The target was the ribosome hibernation promoting factor from Gammaproteobacteria.

Target sequence: MRIDISGHQMDVTQALRDCVNDKLGKLSKHFEQHLDARVILSVDKLDQKAEATLHTPGKTLYADAIASDMYAAIDLLIDKLDRLVLKQKEKTKDHHRGDSAARSDSFG

Starting nanobody, numbered sequentially rather than by an antibody scheme: EVQLVESGGGLVQTGGSLRLSCTASGSLSSFRAMGWYRQVPGTQYELVAGIGRQGSTEYEDSVKGRFTISRDNAKNTLYLQMNSLKPEDTGMYYCAGLRRGAPDLSWGQGTQVTVSS

A model of the two together, with the target as the first chain:
Amino acid sequence: MRIDISGHQMDVTQALRDCVNDKLGKLSKHFEQHLDARVILSVDKLDQKAEATLHTPGKTLYADAIASDMYAAIDLLIDKLDRLVLKQKEKTKDHHRGDSAARSDSFG
Amino acid sequence: EVQLVESGGGLVQTGGSLRLSCTASGSLSSFRAMGWYRQVPGTQYELVAGIGRQGSTEYEDSVKGRFTISRDNAKNTLYLQMNSLKPEDTGMYYCAGLRRGAPDLSWGQGTQVTVSS
Repeated sequence: MRIDISGHQMDVTQALRDCVNDKLGKLSKHFEQHLDARVILSVDKLDQKAEATLHTPGKTLYADAIASDMYAAIDLLIDKLDRLVLKQKEKTKDHHRGDSAARSDSFG
Repeated sequence: EVQLVESGGGLVQTGGSLRLSCTASGSLSSFRAMGWYRQVPGTQYELVAGIGRQGSTEYEDSVKGRFTISRDNAKNTLYLQMNSLKPEDTGMYYCAGLRRGAPDLSWGQGTQVTVSS
């Protein structure tokens, strides 16, 4: 997984880089293929914003989050990205067990 | 190994409401994210609603404003409140979750929702 982290109107400390790298690195385990991520951390007055663009095979995913603390914004960003993993998985298998009362089978 | 068990499906008329429940055999806190999927016969599984560990939600465009996903960690249960149901909402509904450290989703067995005209 390649992660590009940049700041907008702020310096990105090593602690922030480590936090992003750790949490996004754990996210990559849910993808079979190579994942490139671009993360932008920004400050506007009191708002701390974290946003990410994930490039996966065949798809680009985006999320952002705002909080009063950058670590909280990153946690919320990861929360949103985790939900996008659910979307990525929506078509994955021929899941036919427990077809309620064989409803589908009865049509065959 | 965590098992997910859905309940609350059934037959309902257009405009009606149903509440689906999904109970986990382990703690819901072990899931990074959870969601409800549905399958219309002959199609792929569709994510209808998802909820993250911090409570963030997302919905398929066709159900926004009508469906609400929620979870109660104390009761170890995920919910889907479905209002203003339409015939096109008919399908098998599955609870699923993404566990920490697992590459694949944990799936329930499904519960049938049928919306009559």

All structures and effects on binding described here were computed, not measured in a laboratory.

Round 1 made the edit p.Gln54Tyr in the binder's CDR2, where the glutamine rested against target Asp79 and shared a backbone hydrogen bond with it. The predicted grip on the target tightened, and the variant became the current lead. Tyr54 kept those contacts and also reached target Asp75 and Ile78, while binder Gly55 gained a backbone hydrogen bond to Asp79. The broad ring probably helped by covering more of the helix.

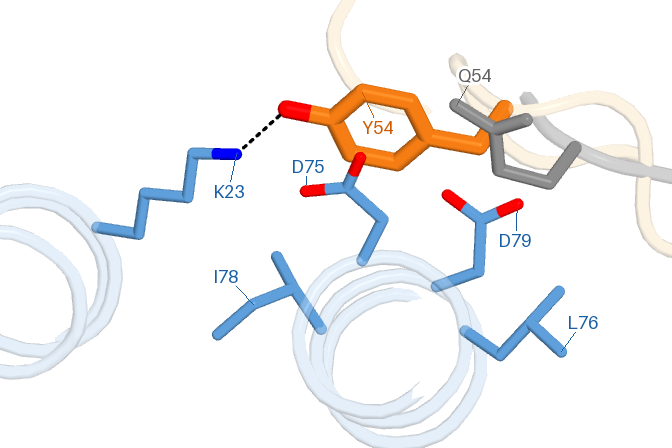
The edit p.Gln54Tyr is shown with the old side chain gray, the new one orange and target residues, including Asp75, Ile78 and Asp79, blue. In every panel, a dashed line is a polar contact in that particular model; the description keeps to bonds found in a majority of the models.

Round 2 paired p.Arg100His and p.Gly101Gln in CDR3, where the arginine had no stable partner and the glycine grazed target Lys29. The pair tended to leave predicted binding alone and was not kept. Both new residues only skimmed the target. Binder Arg99 gained a backbone hydrogen bond to target His30, perhaps offset by contacts lost at target Lys89 and Lys93.

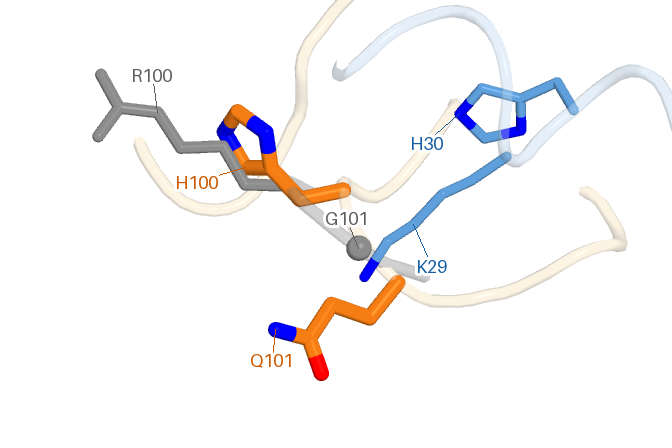
The edits p.Arg100His and p.Gly101Gln appear with target Lys29 and His30.

Round 3 combined p.Leu98Met and p.Asp104Gln in CDR3. The leucine lay against target His30 and Val85, and the aspartate formed a salt bridge with target Lys89. The computed verdict was neutral for binding, so the current lead stayed. Met98 added contact with target Asp82, while Gln104 lost the bridge. The two effects may have cancelled, or both may have been small.

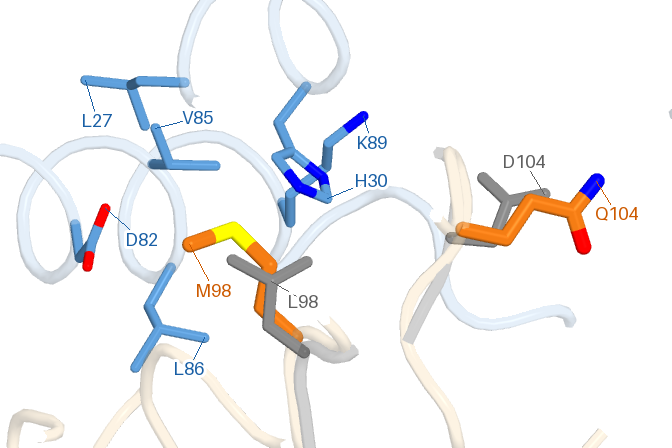
The edits p.Leu98Met and p.Asp104Gln appear with target His30, Asp82, Val85 and Lys89.

Round 4 tried p.Gly50Phe in CDR2, where the glycine only brushed target Arg83 and Leu86. Modelled against the target, the variant showed a large gain in affinity and became the current lead. Phe50 pressed against target Asp79, Asp82, Arg83 and Leu86. Glycine has no side chain, so the ring probably filled an empty space. That apparently outweighed the loss of salt bridges from binder Glu58 and Asp104, and of binder Ala33's contact with Leu86.

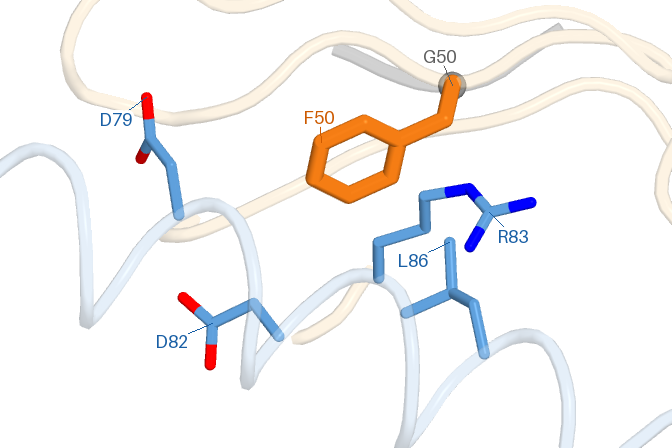
The edit p.Gly50Phe appears with target Asp79, Asp82, Arg83 and Leu86.

Round 5 joined p.Gly52Ile in CDR2 with p.Asp104Ser in CDR3. The glycine lightly touched target Asp79, and the aspartate now lay against target His96 and hydrogen-bonded to it. The predicted grip loosened greatly, and the pair was dropped. The binder could not be placed reliably, so no contacts explained the result. A branched isoleucine might have crowded the helix, but this round did not separate the edits.

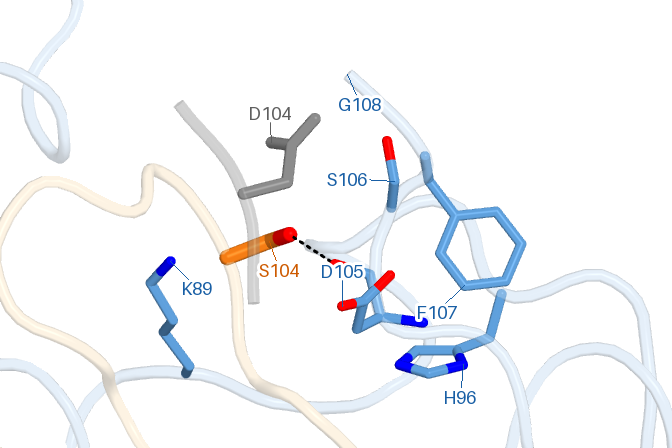
The edit p.Asp104Ser appears with target residues including Lys89 and His96.

Round 6 tried p.Phe50Pro, replacing the ring that lay across target Asp79, Asp82, Arg83 and Leu86. The edit worsened predicted binding and was not kept. Pro50 touched only Arg83, and although binder Ala33 regained contact with Leu86, binder Leu105 lost it. Proline was probably too small to cover the same patch.

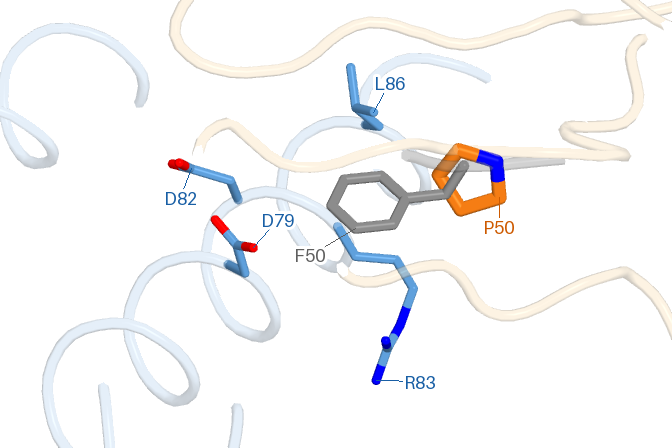
The edit p.Phe50Pro is drawn with target Asp79, Asp82, Arg83 and Leu86.

Round 7 removed the same ring with p.Phe50Gly and added p.Arg99Leu in CDR3, where the arginine grazed target His30. The computed verdict was strongly destabilizing for binding, and the current lead stayed. Gly50 kept only a faint contact with target Leu86, Leu99 still grazed His30, and binder Tyr54 lost target Ile78 while gaining a hydrogen bond to target Asp75. Given round 4, the missing ring was the likeliest cause, though p.Arg99Leu was not tested alone.

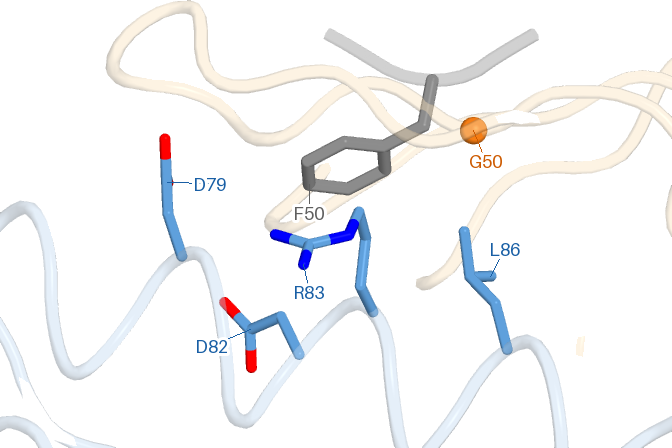
The edit p.Phe50Gly is drawn with target Asp79, Asp82, Arg83 and Leu86.

Round 8 made the edit p.Arg100Lys at a CDR3 position with no lasting target contact. The variant showed essentially no change in predicted affinity and was set aside. The lysine found no partner either, so exchanging one positive side chain for another probably mattered little.

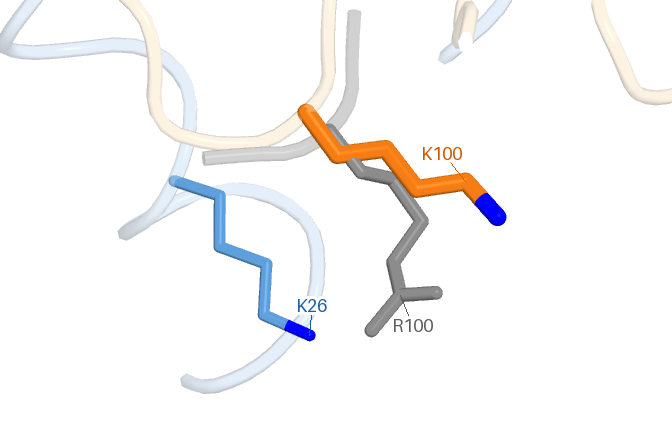
The edit p.Arg100Lys appears with target Lys26.

Round 9 combined p.Ser56Gly and p.Glu58Tyr in CDR2. The serine touched target Asp79, with both backbone and side-chain hydrogen bonds, and the glutamate leaned on target Arg83. The predicted grip neither tightened nor loosened, and neither edit was kept. Gly56 retained only the backbone bond, while Tyr58 lay against target Lys80 and Arg83. The added aromatic surface may have made up for the missing serine side chain.

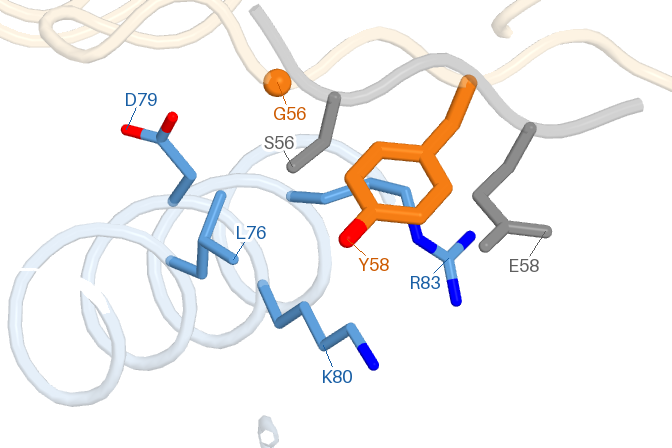
The edits p.Ser56Gly and p.Glu58Tyr appear with target Leu76, Asp79, Lys80 and Arg83.

Round 10 applied p.Ser56Asp to the same serine beside target Asp79. This tended to leave predicted binding alone, so the current lead stayed. Asp56 and binder Glu58 each formed a salt bridge with target Lys80, but the side-chain hydrogen bond to Asp79 disappeared. Placing a negative charge beside Asp79 may have cost what the bridges offered.

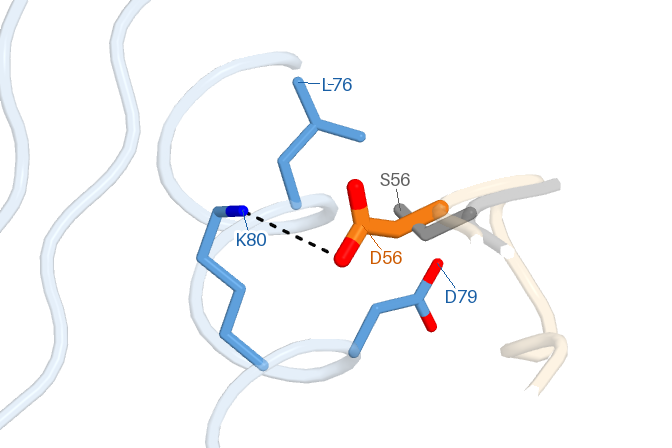
The edit p.Ser56Asp appears with target Leu76, Asp79 and Lys80.

Round 11 tried p.Gly55Ala in CDR2, where the glycine made a backbone hydrogen bond to target Asp79. The computed verdict was neutral for binding, and the edit was left behind. Ala55 only brushed Asp79, while binder Leu47 gained contact with target Glu90. The neighbouring bonds to Asp79 probably sufficed to hold the loop.

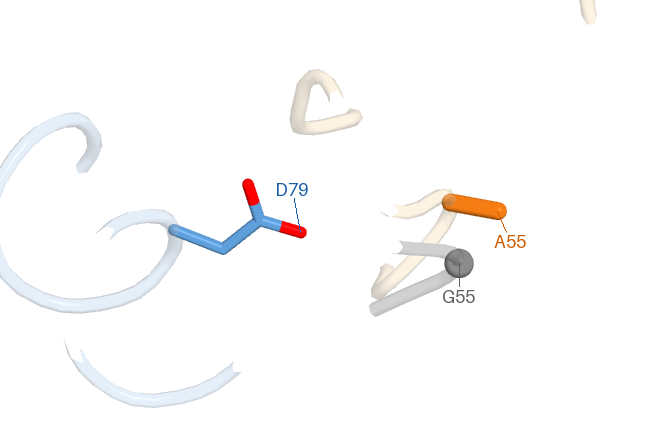
The edit p.Gly55Ala is drawn with target Asp79.

Round 12 made the edit p.Asp104Asn, changing the CDR3 aspartate that hydrogen-bonded to target His96. Modelled affinity was about the same, and the current lead stayed. Asn104 let go of His96 and merely grazed target Lys89, suggesting that neither the charge nor that bond contributed much.

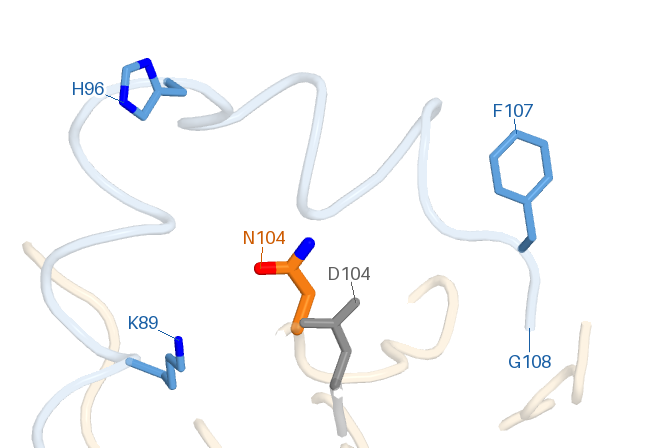
The edit p.Asp104Asn appears with target residues including Lys89 and His96.

Round 13 paired p.Ser56His in CDR2 with p.Ala102Ser in CDR3. The serine hydrogen-bonded to target Asp79, and the alanine had a backbone hydrogen bond to target His30. The predicted grip tightened, and both edits entered the current lead. His56 kept the backbone bond to Asp79 and spread across target Leu76, Asp79 and Lys80, while binder Glu58 recovered its salt bridge with target Arg83. Ser102 behaved as the alanine had. The histidine's wider reach was a plausible reason, but neither edit was tested alone.

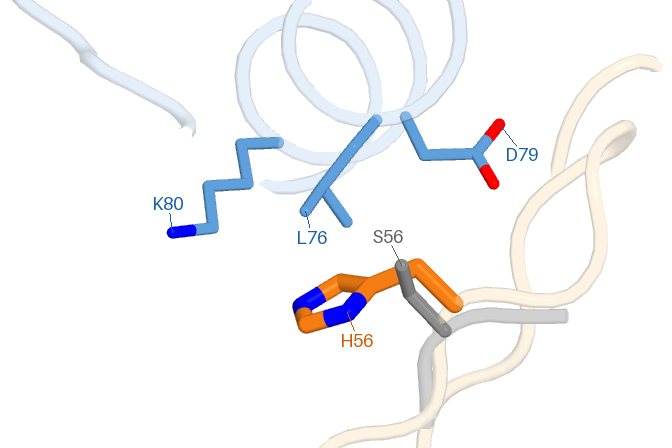
The edit p.Ser56His appears with target Leu76, Asp79 and Lys80.

Round 14 tried p.Arg53Ser in CDR2, where the arginine made a backbone hydrogen bond to target Asp79. The edit tended to leave predicted binding alone and was not kept. Ser53 made the same bond, which suggested that the main chain mattered more here than the long, charged side chain.

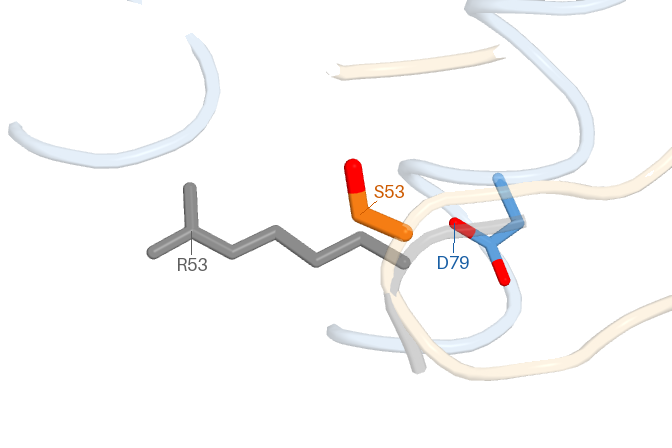
The edit p.Arg53Ser is drawn with target Asp79.

Round 15 tested p.Glu58Tyr alone, with the glutamate now both resting on target Arg83 and forming a salt bridge to it. The computed verdict was destabilizing for binding, so Glu58 stayed. Tyr58 still touched Arg83 but could not pair with its charge, and contacts around target Glu90 shifted. Losing the bridge was the likely cost, which would fit round 9, when there had been no bridge to lose.

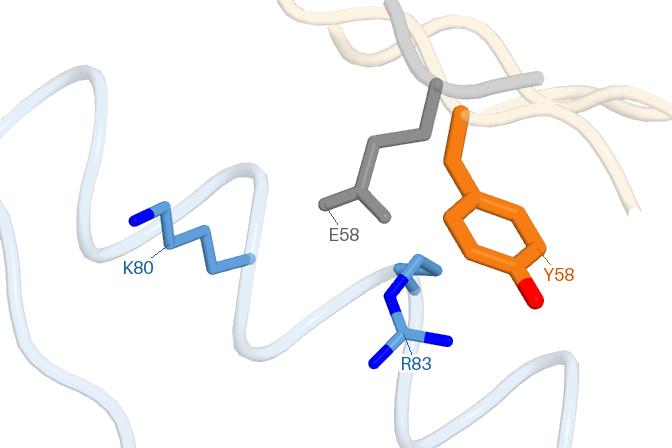
The edit p.Glu58Tyr appears with target Lys80 and Arg83.

Round 16 combined p.Arg53Pro and p.Tyr54Asn. Both old residues made backbone hydrogen bonds to target Asp79, and the tyrosine covered target Lys23, Asp75, Ile78 and Asp79. Predicted affinity hardly changed, and the pair was not kept. Pro53 lost its backbone bond but nestled against target Asp79 and Asp82, while Asn54 hydrogen-bonded to Asp79 and the backbone of Asp75. Together these contacts may have compensated for the lost ring.

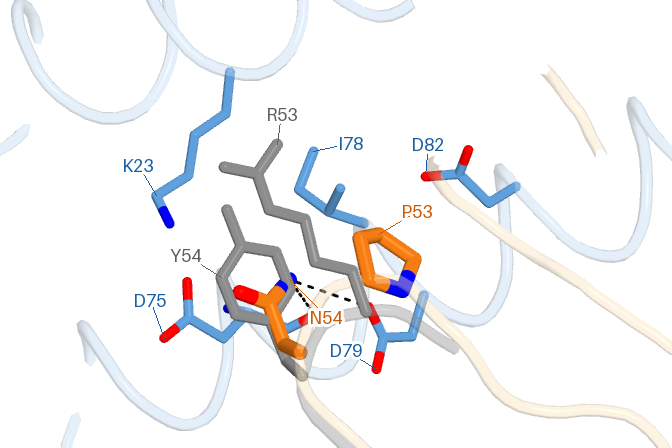
The edits p.Arg53Pro and p.Tyr54Asn appear with target Lys23, Asp75, Ile78, Asp79 and Asp82.

The best design overall carried p.Gly50Phe, p.Gln54Tyr, p.Ser56His and p.Ala102Ser, and was predicted to bind far better than the starting nanobody, with a confidently modelled interface.

Final sequence: EVQLVESGGGLVQTGGSLRLSCTASGSLSSFRAMGWYRQVPGTQYELVAFIGRYGHTEYEDSVKGRFTISRDNAKNTLYLQMNSLKPEDTGMYYCAGLRRGSPDLSWGQGTQVTVSS

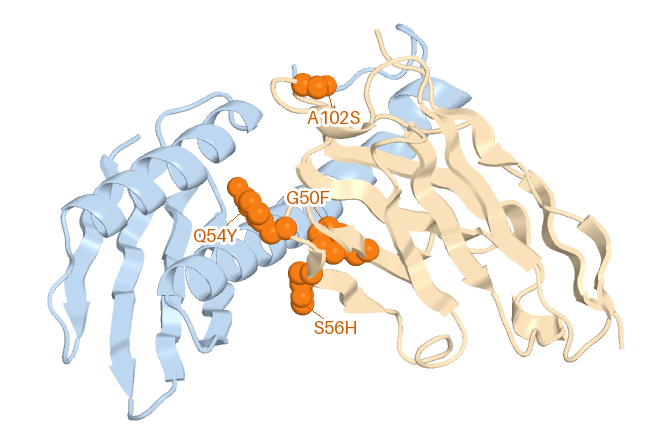
The whole final complex is shown with the target pale blue, the binder pale orange and the side chains that differ from the start as orange spheres.

The predictions favored a binder that covered the target's helical face from Asp75 to Lys93. Above all, they favored a large aromatic side chain at binder position 50, lying over target Asp79, Asp82, Arg83 and Leu86. Binder residues 53 to 56 held Asp79 through backbone hydrogen bonds and tolerated several substitutions. Within that loop, tyrosine was preferred to glutamine at 54, although asparagine served about as well beside Pro53, and histidine at 56 was favored together with Ser102. Glutamate was preferred to tyrosine at 58 when it could pair with Arg83.

Binder Arg32 formed a salt bridge with target Asp82, and binder Leu98 met target His30 and Val85. The binder's aromatic and aliphatic Tyr37, Tyr45, Leu47, Leu105 and Trp107 covered the target from Leu86 to Lys93, though they were never varied. Edits at binder positions 100, 101 and 104 brought no predicted benefit, nor did new salt bridges to target Lys80. The predictions argued against glycine or proline at 50, against trading a bridged Glu58 for tyrosine and, with the blame less certain, against a bulky replacement for Gly52.